# Design review: an antibody Fv against an Alphaproteobacteria toxin

The target is a toxin from Alphaproteobacteria: MKSIKYARQANADLEDITDYTARTWGAQQAKKYIREIRAQVASIANGDAVYQPLQVARSGMFKCRVNRHLVIFEQTNDEIRIIRILHEAMDVPRQITS

The starting Fv, with heavy (HC) and light (LC) chains each numbered sequentially: VH: EVQLQQSGPELVQPGASVKISCKTSGYDFTKQAIHWVKQSHGKSLEWIGGIDLYLDFISYKQSFKDKATLTVDKSSSTAYMELNSLTSEDSAVYYCATNNWVYWGQGTLVTVSA VL: DILLTQSPAILSVSPGERVSFSCRASQSISSYLHWFQQRINGSPRLLIEYASTLVSGIPSRFSGSGSGTDFTLTINSVESEDIADYYCQQVNQLPFTFGSGTKLEIK

In silico complex, binder last:
């Protein structure tokens, strides 16, 4: 089981998702949505998730879907590093390279 | 400037259906949600439901699940609410509002005559 | 469903007076409470979001306070344009609910 680390920008992405969902659908719905994202991240670390290589300018990244969001991550033998959590409609290459 | 422009008043018979439009402008309709609210004469506001294009999510208050249907037309940036099987209890002003509750339509009066 | 109880039903005051509106929730909603003004024939207008945050463009004579179950909207010095109905709304959880309103009258 790999350890999980969230990059600074991934934590900011979670905060933005929380703020949007709480403002639109309330605090309880936001908590539910964030729990689903964290559960999918745990599934990546356990080896239970299905994910795909992310084909952008830099290799070595992966994507995994949760609802309408994509978890963008790198991994080593011992660690999963969450880079971004982006809405599926975003221009993922542009969001990662900036 | 964000604006929500609703369709005009409706006078309808019991048992009929009505479809209210809420045309939006001044923001990215595909990254937001629209809420719908009922206000009967002399009564408070009641949340009917909402539709969220960003999260791809629809929710209704239980009492409206069989009464109201929320849809959108992305090409015209217009949200719709259809009310079916109308009775006198459905006579009210209906509002659309943005997800942050800052912008509201002007309201649509629906009158169900006996 | 979370019940919001507003009191009193009617407030009658003179221009320049300080007035307070009460909203009580049937269970804790933290600070997830909005306040609206609705003038006759008008749409609801958001005044205060999240219990105490004044919305951009709303006069500073309006303020909000409270958390948990007890919330207050205050108009520091009432003006004639403040004649309206005032509603609270909880946005903590679905279904969203509104209070029954308080009518403000100016003598």

All structures and binding changes here are computational predictions, not measurements.

## Candidate 1: LC E49Q

Set against the starting design, LC E49Q is about equal in predicted binding. Framework residue LC E49 forms a salt bridge with target R23. Neutral glutamine keeps no stable target contact, and HC N100 also loses its packing against that arginine. The charge pair appears dispensable, perhaps because burying charges offsets their attraction. The starting design remains the current lead.

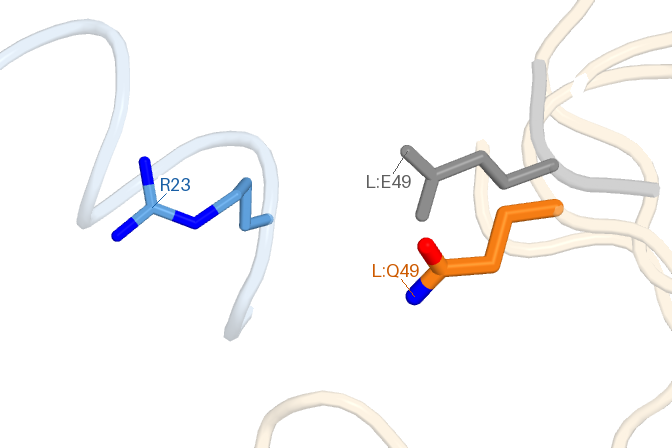
LC E49Q beside target R23, with the old side chain gray, the new one orange and the target blue. These views use one predicted model apiece and draw its polar contacts as dashes; the discussion ignores those that don't recur across predictions.

## Candidate 2: HC D56E

In this binder, HC D56E does not appreciably alter modelled binding. Both acids, placed in CDR-H2, lie against target R68 and form a salt bridge with it. The flexible arginine probably accommodates the extra methylene. The edit is not kept.

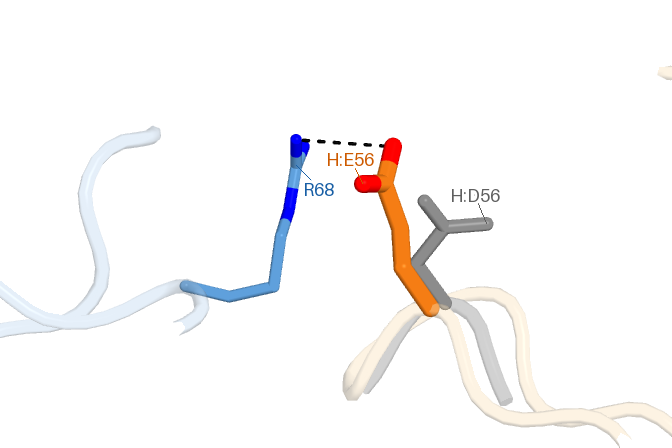
HC D56E with target R68.

## Candidate 3: LC L94F

LC L94F is predicted to make the binder far inferior to the current lead. The CDR-L3 leucine rests against target W25, whereas the phenylalanine variant cannot be placed reliably on the target. A larger, rigid ring may not fit beside the tryptophan, so leucine stays.

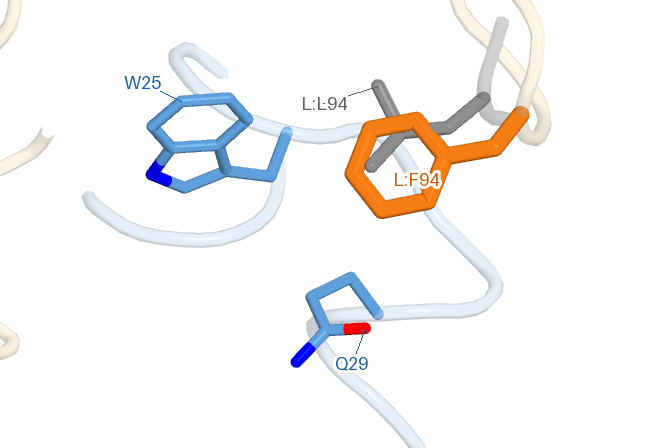
LC L94F with target W25 and Q29.

## Candidate 4: LC Y32I

LC Y32I is expected to leave the binder much less able to bind. The CDR-L1 tyrosine covers target A27, and with isoleucine no dependable binding arrangement emerges. A flat ring may suit that small helical residue better than a branched chain, though this contact alone hardly explains so large a loss. Tyrosine is retained.

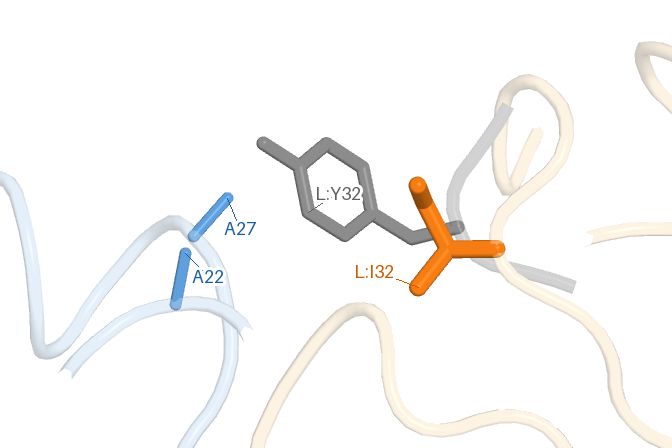
LC Y32I with target A22 and A27.

## Candidate 5: HC Y54N

When introduced into this binder, HC Y54N has essentially no effect on computed binding. The CDR-H2 tyrosine packs against target Y20 and H87, and its backbone hydrogen-bonds to the histidine. Asparagine preserves that bond and the target Y20 contact, while exchanging the histidine packing for another hydrogen bond. The trade seems even, and the current lead stands.

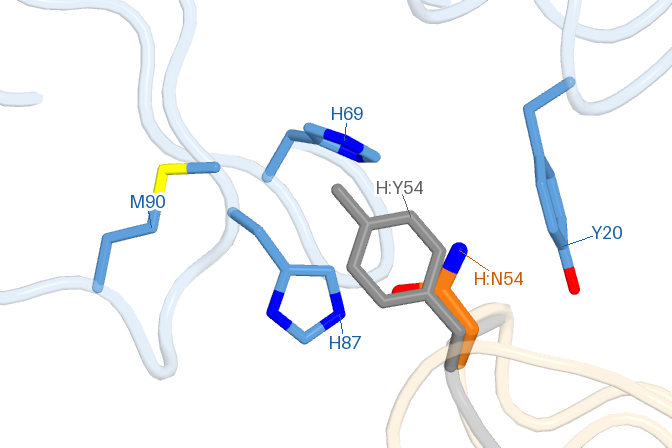
HC Y54N with target Y20, H69, H87 and M90.

## Candidate 6: HC D52Y

Compared with the current lead, HC D52Y shows far inferior predicted binding. The CDR-H2 aspartate nestles against target Y20 and W25, hydrogen-bonding to both. With tyrosine, the complex has no convincing structure, plausibly because another ring crowds these aromatic residues. The edit is dropped.

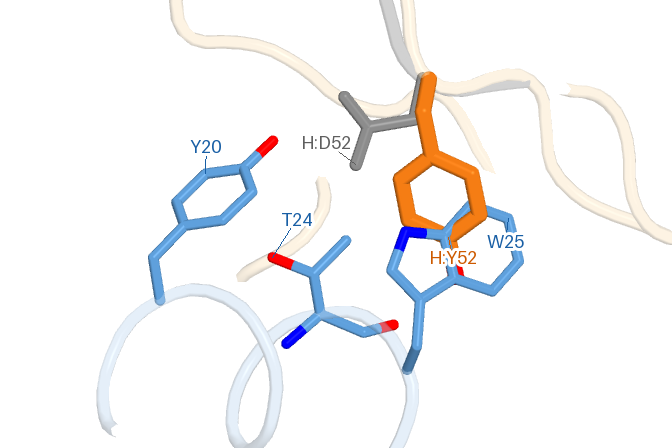
HC D52Y, superimposed on the earlier design's pose, with target Y20, T24 and W25.

## Candidate 7: LC F96V

In this binder, LC F96V sharply reduces predicted binding. The CDR-L3 phenylalanine spans target T24, W25 and G26, where a helix gives way to a turn. The valine variant's position on the target is uncertain, and its short side chain probably cannot cover this surface. Phenylalanine stays.

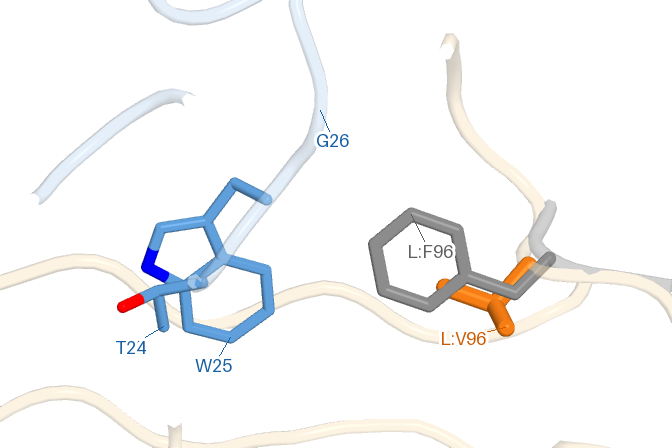
LC F96V with target T24, W25 and G26.

## Candidate 8: LC F96I

LC F96I is expected to make the binder inferior to the current lead. Where phenylalanine reaches target T24 through G26, isoleucine only grazes T24. A new contact between HC F57 and target Q29 does not compensate. The loss is milder than with valine, suggesting that reach matters, and the edit is discarded.

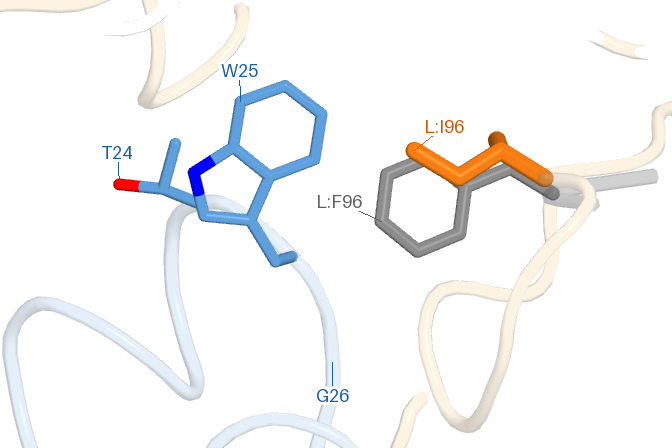
LC F96I with target T24, W25 and G26.

## Candidate 9: HC N100Y

HC N100Y is predicted to leave the binder better able to bind. This CDR-H3 position packs against target R23 before and after, but tyrosine offers the arginine a broad aromatic face, which may explain the gain. Elsewhere, LC F96 loses contact with target G26 and HC F57 reaches target Q29. The latter contact also appears with HC D56E, without benefit, so it is an unlikely sole cause. This candidate becomes the current lead.

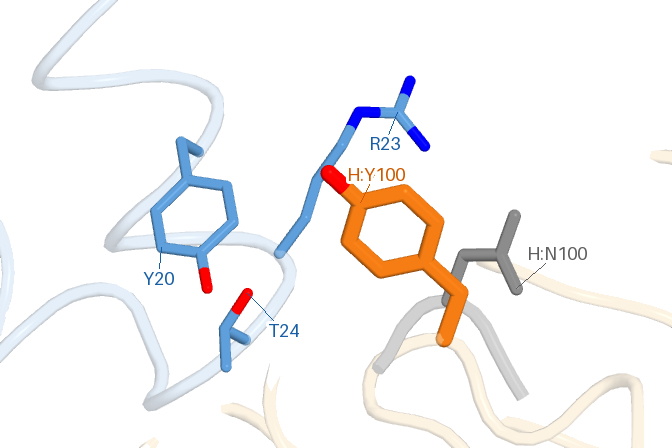
HC N100Y with target Y20, R23 and T24.

## Candidate 10: HC N99F

Introduced into the current lead, HC N99F has little effect on modelled binding. The CDR-H3 asparagine touches and hydrogen-bonds to target T24, while phenylalanine makes no lasting target contact. Meanwhile, HC A33 meets target W25 and HC Y100 meets target Y20, possibly balancing the loss. Asparagine is retained.

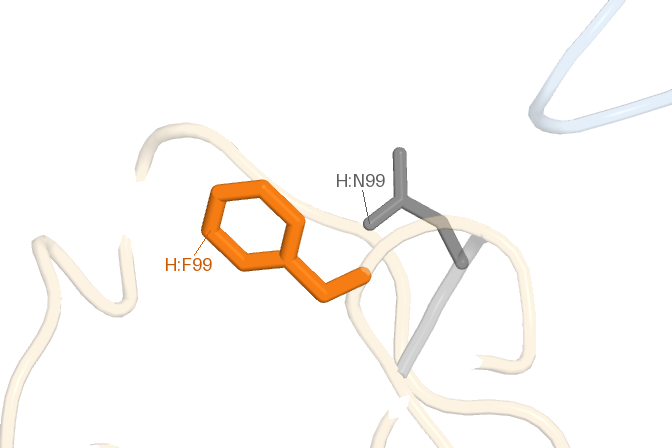
HC N99F, with the old binder superimposed on the new pose and no target residue near enough to draw.

## Candidate 11: HC K31R

Set against the current lead, HC K31R is indistinguishable in predicted binding. At this CDR-H1 position, lysine and arginine each merely brush target Y20. Exchanging positive side chains at the rim apparently changes little, and the edit is not carried forward.

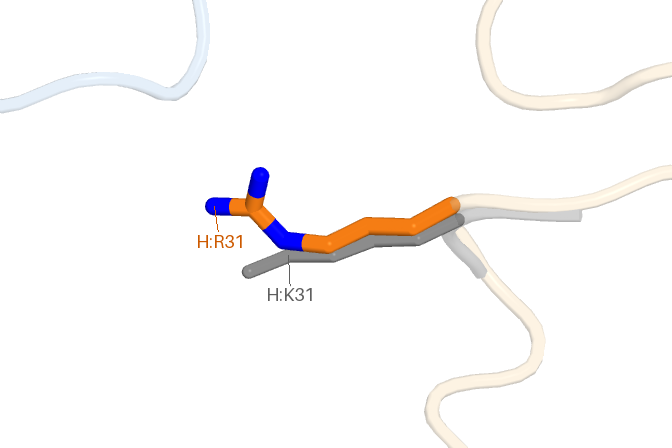
HC K31R, with no target residue near enough to draw.

## Candidate 12: HC L55V

In this binder, HC L55V reduces computed binding. The CDR-H2 leucine lies against target Y20, T21 and Y33. Valine keeps both tyrosines but loses the threonine, suggesting that it is too short to fill this patch between helices. Leucine stays.

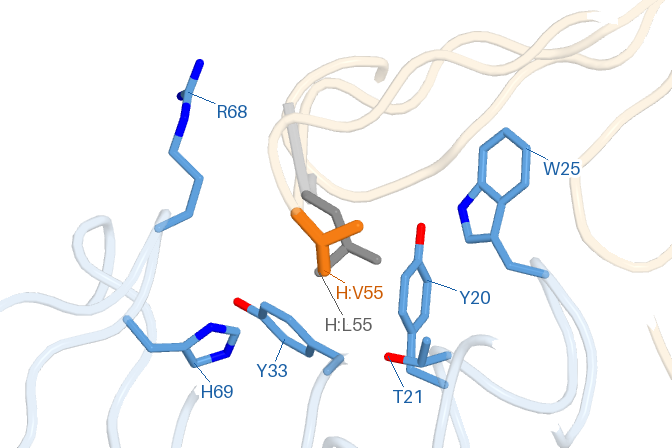
HC L55V with target Y20, T21, W25, Y33, R68 and H69.

## Candidate 13: HC D52T

HC D52T is expected to put the binder on par with the current lead. Threonine still packs against target W25 but gives up aspartate's hydrogen bonds and its packing with target Y20. HC H35 and HC N99 also lose their hydrogen bonds to target T24, and HC S59 parts from target W25. The only gain is a bond from the HC K31 backbone to target Y20.

These contacts do not readily explain the tie. Taken with HC D52Y, it suggests that small size matters more here than charge. Aspartate is retained.

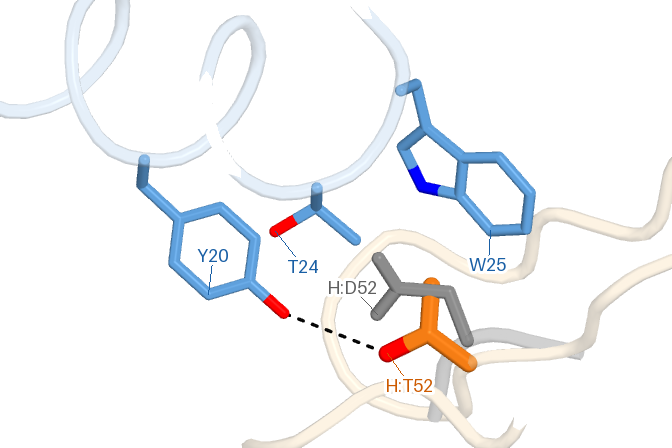
HC D52T with target Y20, T24 and W25.

## Candidate 14: HC F57K

HC F57K is predicted to leave the binder better able to bind. The CDR-H2 phenylalanine packs against target W25 and Q29. Lysine maintains the tryptophan contact and hydrogen-bonds to the glutamine, so its hydrocarbon stem and charged tip may better match this mixed surface.

Neighbouring shifts may contribute too. HC L55 loses target Y33 but gains a backbone hydrogen bond to target N67, LC L94 reaches target Q29, and LC F96 regains target G26. This candidate becomes the current lead.

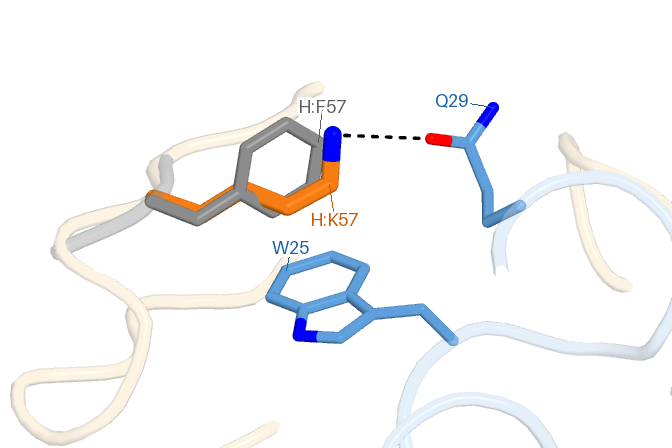
HC F57K with target W25 and Q29.

## Candidate 15: LC F96L

When introduced into the current lead, LC F96L impairs predicted binding. Phenylalanine covers target W25 and G26, whereas leucine only skims the tryptophan. The HC L55 backbone bond to target N67 also disappears. Hydrophobicity alone again seems insufficient, and the edit is dropped.

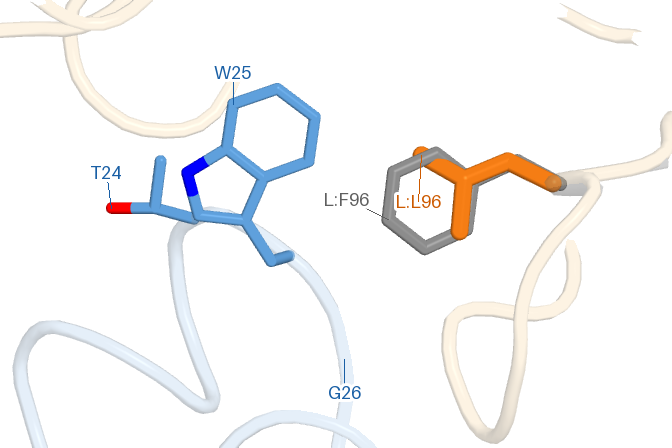
LC F96L with target T24, W25 and G26.

## Final design: HC N100Y/F57K

The best design overall carries HC N100Y/F57K: VH: EVQLQQSGPELVQPGASVKISCKTSGYDFTKQAIHWVKQSHGKSLEWIGGIDLYLDKISYKQSFKDKATLTVDKSSSTAYMELNSLTSEDSAVYYCATNYWVYWGQGTLVTVSA VL: DILLTQSPAILSVSPGERVSFSCRASQSISSYLHWFQQRINGSPRLLIEYASTLVSGIPSRFSGSGSGTDFTLTINSVESEDIADYYCQQVNQLPFTFGSGTKLEIK

It is predicted to bind far better than the starting design, with moderate confidence in the modelled interface.

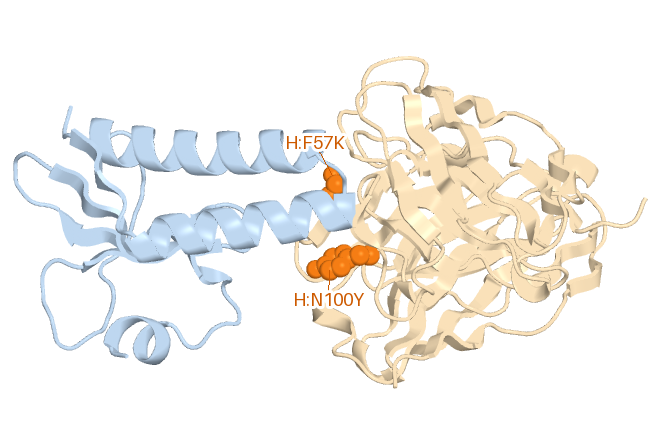
The whole complex, with the target pale blue, the binder pale orange and the HC N100Y/F57K side chains as orange spheres.

## What this target wants from a binder

The predictions favor a binder that surrounds target W25 and the stretch from Y20 to Q29. They prefer aromatic rings at LC 96 over target W25 and G26, at LC 32 against target A27, and at HC 100 against target R23. Leucine suits LC 94 and HC 55, a compact residue suits HC 52, and lysine at HC 57 serves both target W25 and Q29. HC H35 and the LC N92 backbone hydrogen-bond to the target backbone, though neither position is tested directly.

The polar contacts of LC E49 and HC N99 appear replaceable, and HC 31, 54 and 56 tolerate the edits tried. The predictions argue against aromatic bulk at HC 52 or LC 94, a shorter side chain at HC 55, and aliphatic replacements for LC Y32 or LC F96.